Client: The target is an HTH arsR-type domain-containing protein.

Target sequence: MKATTISVFKALGHKRRVQILKKISFRHQKKEKATLVFLSNELGIPRESTRFHLEELIKAKLIKKEKRKGGYVYISFERHLILDAKIALGEFLQ

Starting nanobody sequence: DVQLVESGGGLVQPGGSLRLSCAASGDADSAVNMGWYRQAPGKQRELVATILLDVPTDYADSVKGRFTISRDNAKNTVYLQMNSLRPEDTAVYYCNAVRVSGGGRLYAYWGQGTLVTVSS

Co-folded model of the target and the binder:
């Protein structure tokens, strides 16, 4: 398993980070952006905790942040990381 | 632990449609990957479709263009829409979920299956 894929799974080892990813992905499908305030409110946890989890997801390259008027928005992960994770999951389930 | 319950199987004529549902409970919010597998009598279990978070990631070649996997995270439910069904789609369909623990370990969970029969 690639080192980047190990980092991805470690970042996914917390239910709040999985929840955040699912919500960002859902907003992306709707062509909407996800902000810190939106995510904090959706999960019902403080902004500081939400920011911590977002930074962990950024370190794993599962999401990116973009600066824009009024603060940062968070964008879903890159396609090639999905492919590597898919391959590793397929091997795990064999 | 994650518990998975499949539903929506049944008897259908060739060319028909069915929608399978897999309801996840327990630690279901932690499930990163979910999928559908099938096993026909006397054959090995095969991948049908998988979804990572909200992104469909794989389909068996034999079902591409006919089957669609989707996920409703608010209900912790995964669906398989099966269109243009053929007799060779006859199998027990199993739902699968993968959870990631602290430290990055993977855990797999399986439902008990739902029977799909495609016959004239």
């Amino acid at each position: 398993m690639k080192a980047t894929t190990i980092s991805v799974f470690k970042a996914l080892g917390h239910k709040r980070r999985v929840q955040i990813l699912k919500k960002i992905s859902f907003r992306h499908q709707k062509k909407e952006k996800a902000t810190l305030v939106f995510l904090s409110n959706e999960l019902g946890i403080p902004r500081e905790s939400t920011r911590f989890h977002l930074e962990e997801l950024i370190k794993a390259k599962l999401i990116k942040k973009e600066k824009r008027k009024g603060g940062y928005v968070y964008i879903s992960f890159e396609r090639h990381l999905i492919l590597d994770a898919k391959i590793a999951l397929g091997e795990f389930l064999q | 632990d994650v518990q998975l319950v499949e539903s929506g199987g049944g008897l259908v004529q060739p060319g028909g449609s069915l929608r399978l549902s897999c309801a996840a409970s327990g630690d279901a919010d932690s499930a990163v990957n979910m999928g559908w597998y099938r096993q026909a009598p006397g054959k090995q279990r095969e991948l049908v479709a998988t979804i990572l978070l909200d992104v469909p990631t794989d389909y068996a070649d034999s079902v591409k263009g006919r089957f669609t996997i989707s996920r409703d995270n608010a209900k912790n439910t995964v669906y398989l829409q099966m269109n243009s069904l053929r007799p060779e789609d006859t199998a027990v369909y199993y739902c699968n979920a993968v959870r990631v623990s602290g430290g990055g370990r993977l855990y797999a969970y399986w439902g008990q299956g739902t029977l799909v029969t495609v016959s004239s």

Consultant: All structures and binding effects here are computed predictions, with nothing measured.

Client: Is the D58Q+V98H mutant predicted to be a stronger or weaker binder than the starting nanobody, our baseline?

Consultant: Far weaker, by prediction. In the baseline, D58 in CDR2 forms a salt bridge with target K86, and V98 in CDR3 rests against target L89, F92 and L93. The mutant has no reliable bound arrangement. Removing the charge or putting a polar ring into that hydrophobic patch could each be responsible.

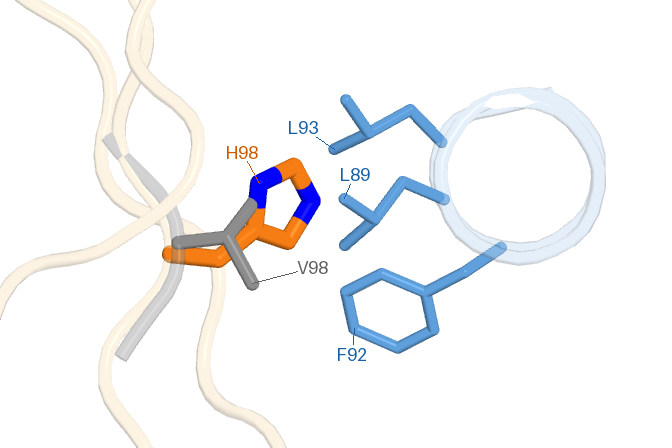
V98H overlaid on the baseline pose, with the old side chain gray, the new one orange and target L89, F92 and L93 blue. Dashes in these pictures mark polar contacts in a single prediction; the text follows the consensus of the predictions, so the two can differ.

Client: True or false: with D29Y+L106R, the binder is no longer expected to bind as well as the baseline.

Consultant: True, it is expected to bind far less well. Binder D29 in CDR1 hydrogen-bonds to target Q19, while binder L106 in CDR3 lies against target F9 and F92. The mutant cannot be placed with confidence. Arginine seems a poor match for that nonpolar surface, though the tyrosine may also contribute.

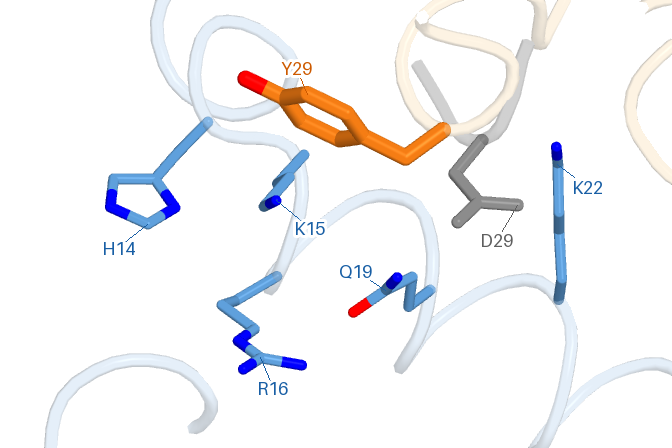
D29Y overlaid on the baseline pose, near target K15, Q19 and K22.

Client: Could you check whether G104F gives the target a stronger predicted partner?

Consultant: No, a far weaker predicted partner. G104 in CDR3 only grazes target F9 and K10, and with phenylalanine no dependable pose emerges. So little contact hardly explains the loss; perhaps the loop needs glycine's backbone freedom.

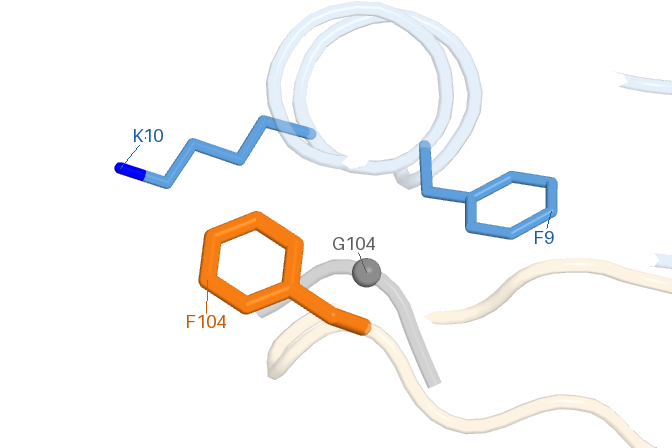
G104F beside target F9 and K10.

Client: Suppose someone swaps in G102L+L106I. Is that an upgrade for binding?

Consultant: No, a large predicted downgrade. Binder G102 in CDR3 shares a backbone hydrogen bond with target G13, and binder L106 covers target F9 and F92. The mutant's contacts are uncertain. Leucine may restrict the loop, or isoleucine's branching near the backbone may fit poorly, but the pair cannot separate these effects.

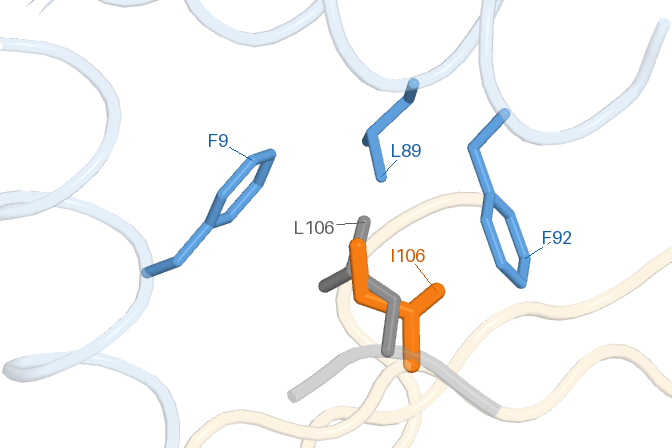
L106I with target F9, L89 and F92.

Client: Does the A108L mutant bind less well than the baseline in the predictions?

Consultant: Yes, it is predicted to bind less well. A108 in CDR3 touches target F92. Leucine reaches target L93 too, but binder N96 loses its contact with that residue, and binder L53 loses target K22. The extra bulk probably nudges the binder out of position.

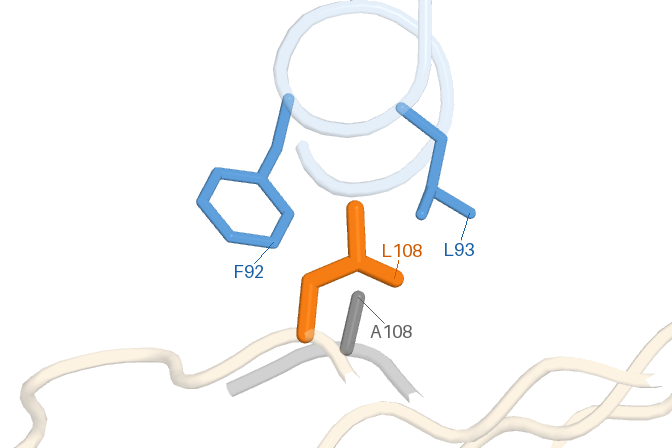
A108L next to target F92 and L93.

Client: Claim: the D29L+N33K mutant and the baseline have about equal predicted binding. True or false?

Consultant: False; the mutant's computed binding is far worse, with no trustworthy pose. Leucine's side chain cannot replace binder D29's hydrogen bond to target Q19. N33, also in CDR1, sits against target L89, where lysine would bring a charge to a hydrophobic surface. Either could be costly.

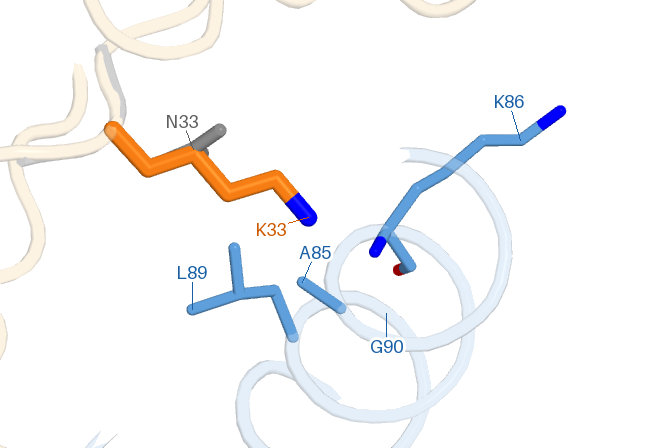
N33K overlaid on the baseline pose, near target A85, K86 and L89.

Client: Is V32W+V100M modelled as a stronger or weaker binder than the baseline?

Consultant: It is modelled as much weaker. V32 in CDR1 fits against target L12 and V18, and V100 in CDR3 against target F9, L12 and G13. Where the mutant sits is unclear. Both replacements are hydrophobic but larger, so I suspect crowding at one or both sites.

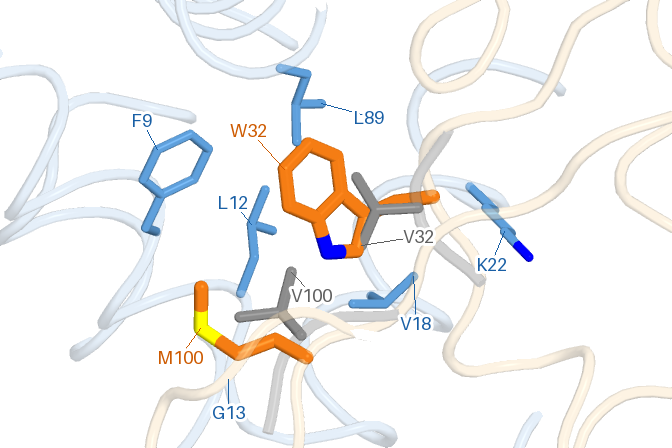
V32W+V100M among target F9, L12, G13 and V18.

Client: True or false: with G104Y, predicted binding falls short of the baseline's.

Consultant: True, predicted binding is weaker. Where glycine skims target F9 and K10, tyrosine presses against both and target I6, and binder L106 gains target L89. However, binder G102 loses its backbone bond to target G13. As with phenylalanine, replacing glycine may strain the loop, outweighing any added contact.

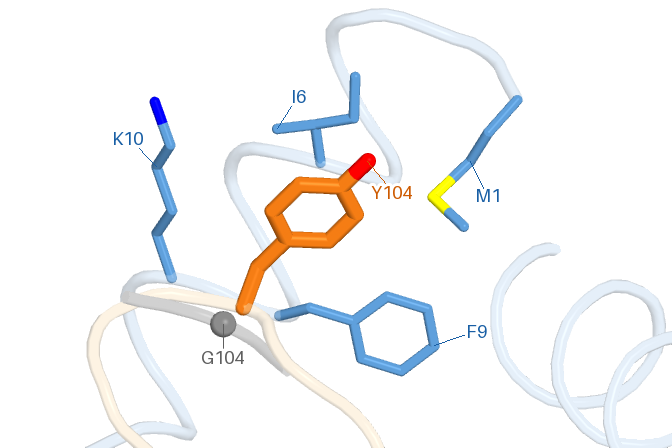
G104Y with target I6, F9 and K10.

Client: Can you check whether Y107R gives the target a stronger partner in the predictions?

Consultant: No, an equivalent one is predicted, so the baseline stays. Tyrosine and arginine at this CDR3 position both merely brush target F92, which may explain the tolerance. The bond between binder G102 and target G13 disappears here too, suggesting that its loss alone costs little.

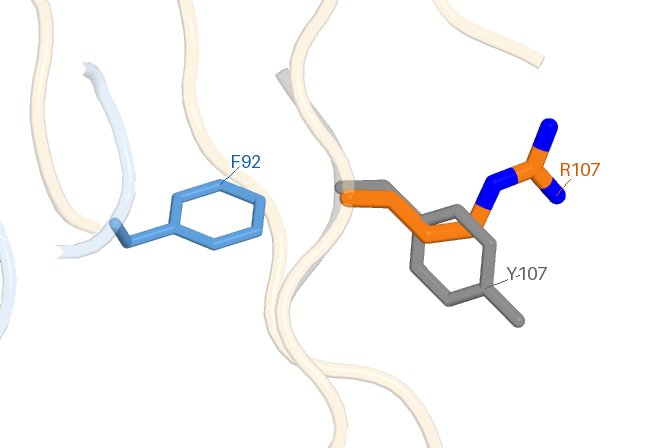
Y107R beside target F92.

Client: Suppose L106N goes in. Would that be an upgrade?

Consultant: No, a steep downgrade in computed binding. Binder L106 lies against the rings of target F9 and F92, and asparagine leaves no convincing complex. This single mutation shows that the position matters, presumably because a polar amide cannot replace leucine's hydrophobic packing.

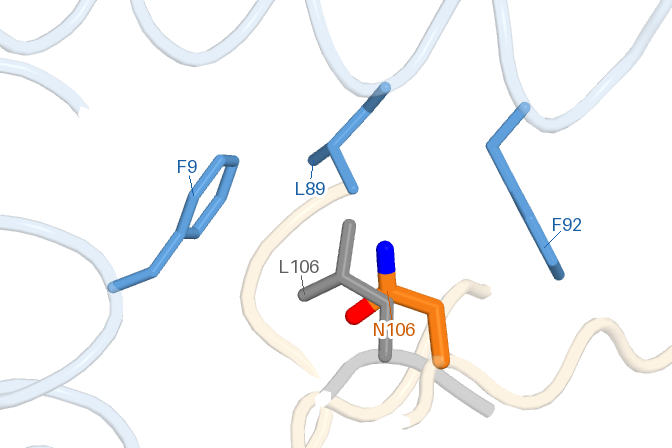
L106N near target F9, L89 and F92.

Client: Is the G104S mutant expected to bind less well than the baseline?

Consultant: Yes, far less well is the prediction. Glycine's light touch on target F9 and K10 gives way to an unresolved binding mode. Since small, polar serine suffers along with both aromatics, size alone is an unlikely cause. The loop probably favors a backbone shape most accessible to glycine.

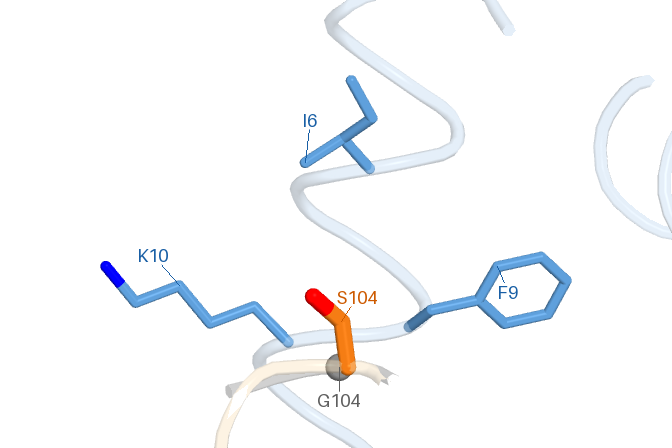
G104S alongside target I6, F9 and K10.

Client: Claim: G102W+L106Q and the baseline are predicted to bind about equally. True or false?

Consultant: False; the mutant is predicted to bind far worse. Its placement is too doubtful to tell whether the backbone bond to target G13 or the packing against target F9 and F92 survives. Polar glutamine echoes L106N, but the bulky tryptophan may share the blame.

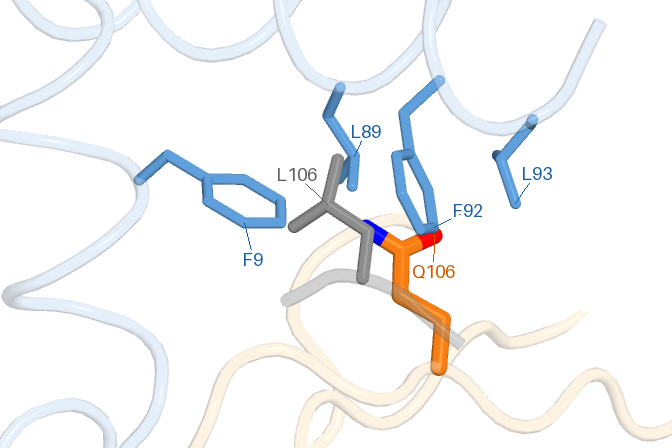
L106Q with target F9, L89, F92 and L93.

Client: Is the V32I+L52F mutant a stronger or weaker predicted binder than the baseline?

Consultant: Far stronger in the predictions, and it becomes the baseline. Binder I32 keeps valine's contacts with target L12 and V18 and adds target F9 and L89. In CDR2, L52 touches target I82, whereas F52 also spans target K86 and L89.

Elsewhere, binder D54 gains packing and a salt bridge with target K22, and binder L106 reaches target L89, although binder D58 stops packing against target K86. Modestly larger hydrophobic side chains seem to fill spare room around target L89, where the earlier tryptophan at binder position 32 may be too big. Neither mutation can be credited alone.

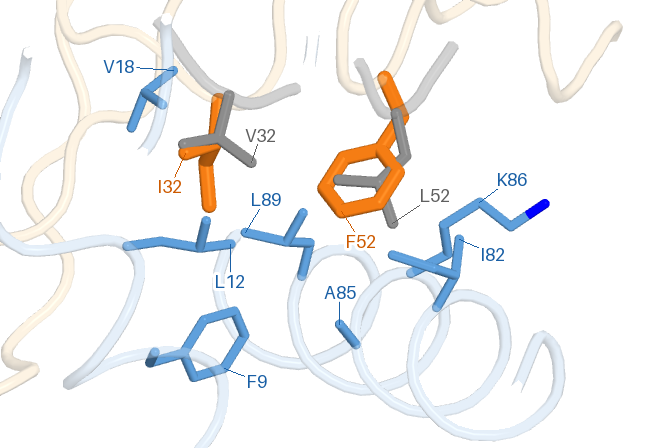
V32I+L52F among target F9, L12, V18, I82, K86 and L89.

Client: True or false: with N33L+A108S added, the binder is no longer expected to match this baseline.

Consultant: True, its expected binding is far weaker. Binder position 33 still touches target L89, and binder position 108 still touches target F92, so the contacts do not explain it. A serine hydroxyl beside that ring may be unfavorable, or the asparagine may help shape CDR1.

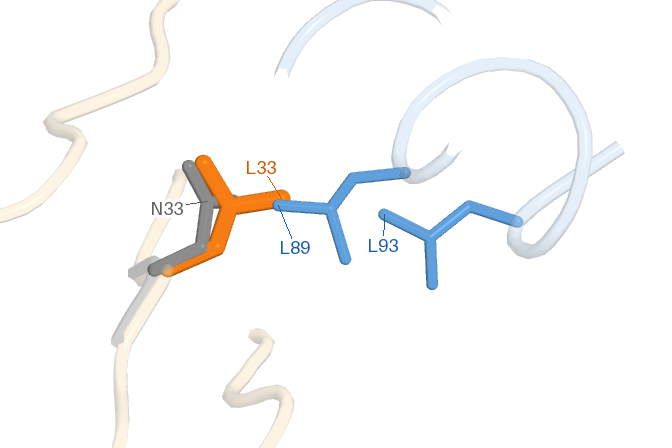
N33L near target L89 and L93.

Client: Could you check whether L106V makes a stronger predicted partner for the target?

Consultant: No, it is predicted to make a weaker one. Valine meets target F9, L89 and F92 just as leucine does, but binder V98 loses contact with target F92. Hydrophobicity alone appears insufficient here; leucine's length and shape may keep the neighboring packing in place.

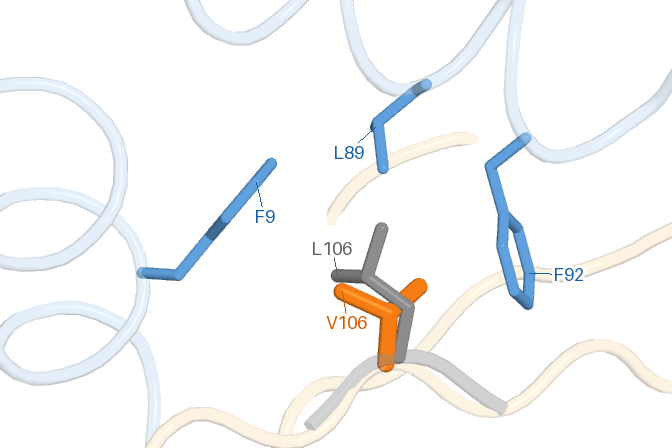
L106V against target F9, L89 and F92.

Client: Suppose someone introduces G102S. Is that an upgrade?

Consultant: No, more of a wash in predicted binding, and it is not carried forward. Glycine's backbone bond to target G13 gives way to glancing contact with target K10 and G13. Again that bond looks dispensable. A small side chain is tolerated, while leucine and tryptophan here remain unclear because each comes paired with a mutation of binder L106.

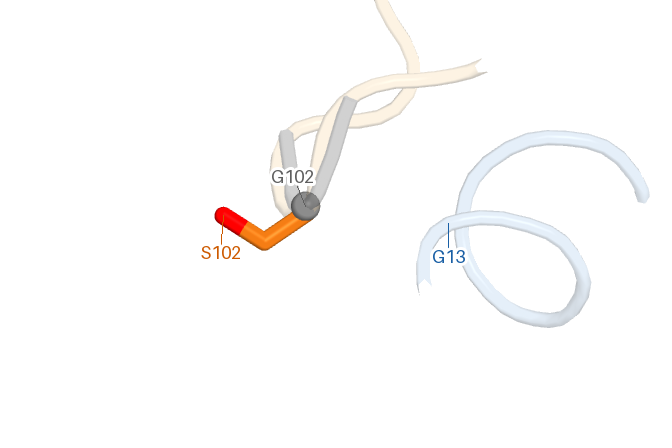
G102S beside target G13.

Client: Is the P56F mutant predicted to bind less well than the baseline?

Consultant: No, it is predicted to bind better, and the mutation is kept. P56 in CDR2 has no consistent contact with the target, whereas phenylalanine settles against target I82 and K86. The ring plausibly covers the isoleucine and the lysine's hydrocarbon stem, and removing proline may also let the loop adjust.

Binder F52 gains target A85, framework Y37 reaches target L93, and binder D29 gains a backbone hydrogen bond to target K22. Binder T57, meanwhile, gives up its packing against target K86.

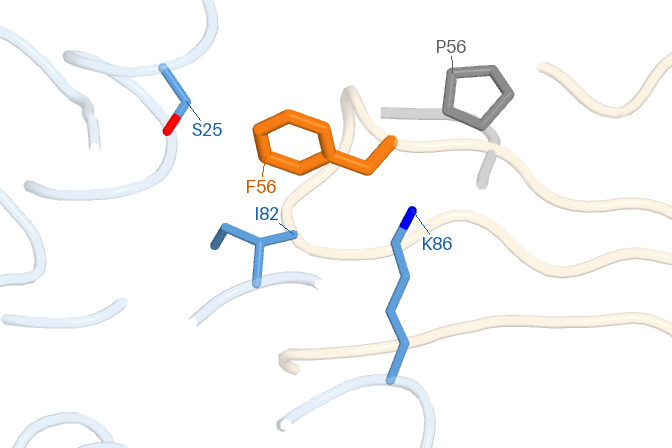
P56F with target S25, I82 and K86, the earlier binder overlaid on the mutant's pose.

Client: Which design comes out best overall?

Consultant: The one carrying V32I+L52F+P56F. It is predicted to bind far better than the starting nanobody, and its interface is modelled with confidence.

Final sequence: DVQLVESGGGLVQPGGSLRLSCAASGDADSAINMGWYRQAPGKQRELVATIFLDVFTDYADSVKGRFTISRDNAKNTVYLQMNSLRPEDTAVYYCNAVRVSGGGRLYAYWGQGTLVTVSS

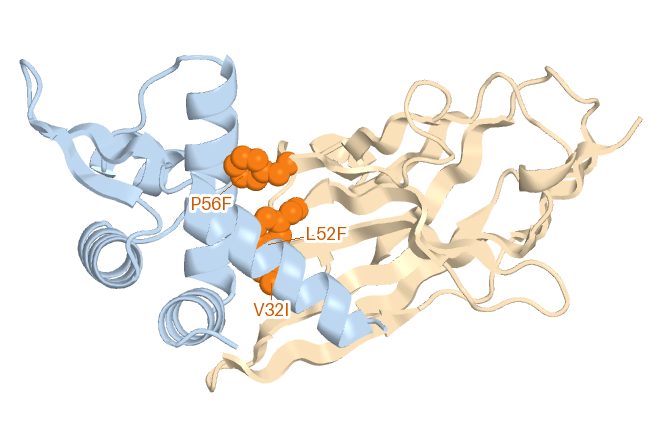
The whole final complex, with the target pale blue, the binder pale orange and the side chains from V32I+L52F+P56F as orange spheres.

Client: What does this target want from a binder?

Consultant: The predictions favor closely fitted hydrophobic side chains across its helices. Binder I32, V98, V100 and L106 together cover target F9, L12, V18, L89, F92 and L93. Medium-sized aliphatic residues suit these positions, with leucine preferred over valine or asparagine at 106. In CDR2, aromatic rings at 52 and 56 are favored against target I82 and K86.

Around that core, the favored design pairs acidic residues with lysines, binder D54 with target K22 and binder D58 with target K86, though no mutant isolates either bridge. Binder D29 and A31 add backbone hydrogen bonds to target K22.

The predictions also favor keeping binder G104, a small residue at 108 and, more tentatively, N33. Serine at binder position 102 and arginine at 107 are tolerated without benefit. They argue against polar side chains in the hydrophobic core, most clearly at binder position 106, and, on paired evidence only, against tryptophan at 32 together with methionine at 100. Extra contact seems to help only when the surrounding fit can accommodate it.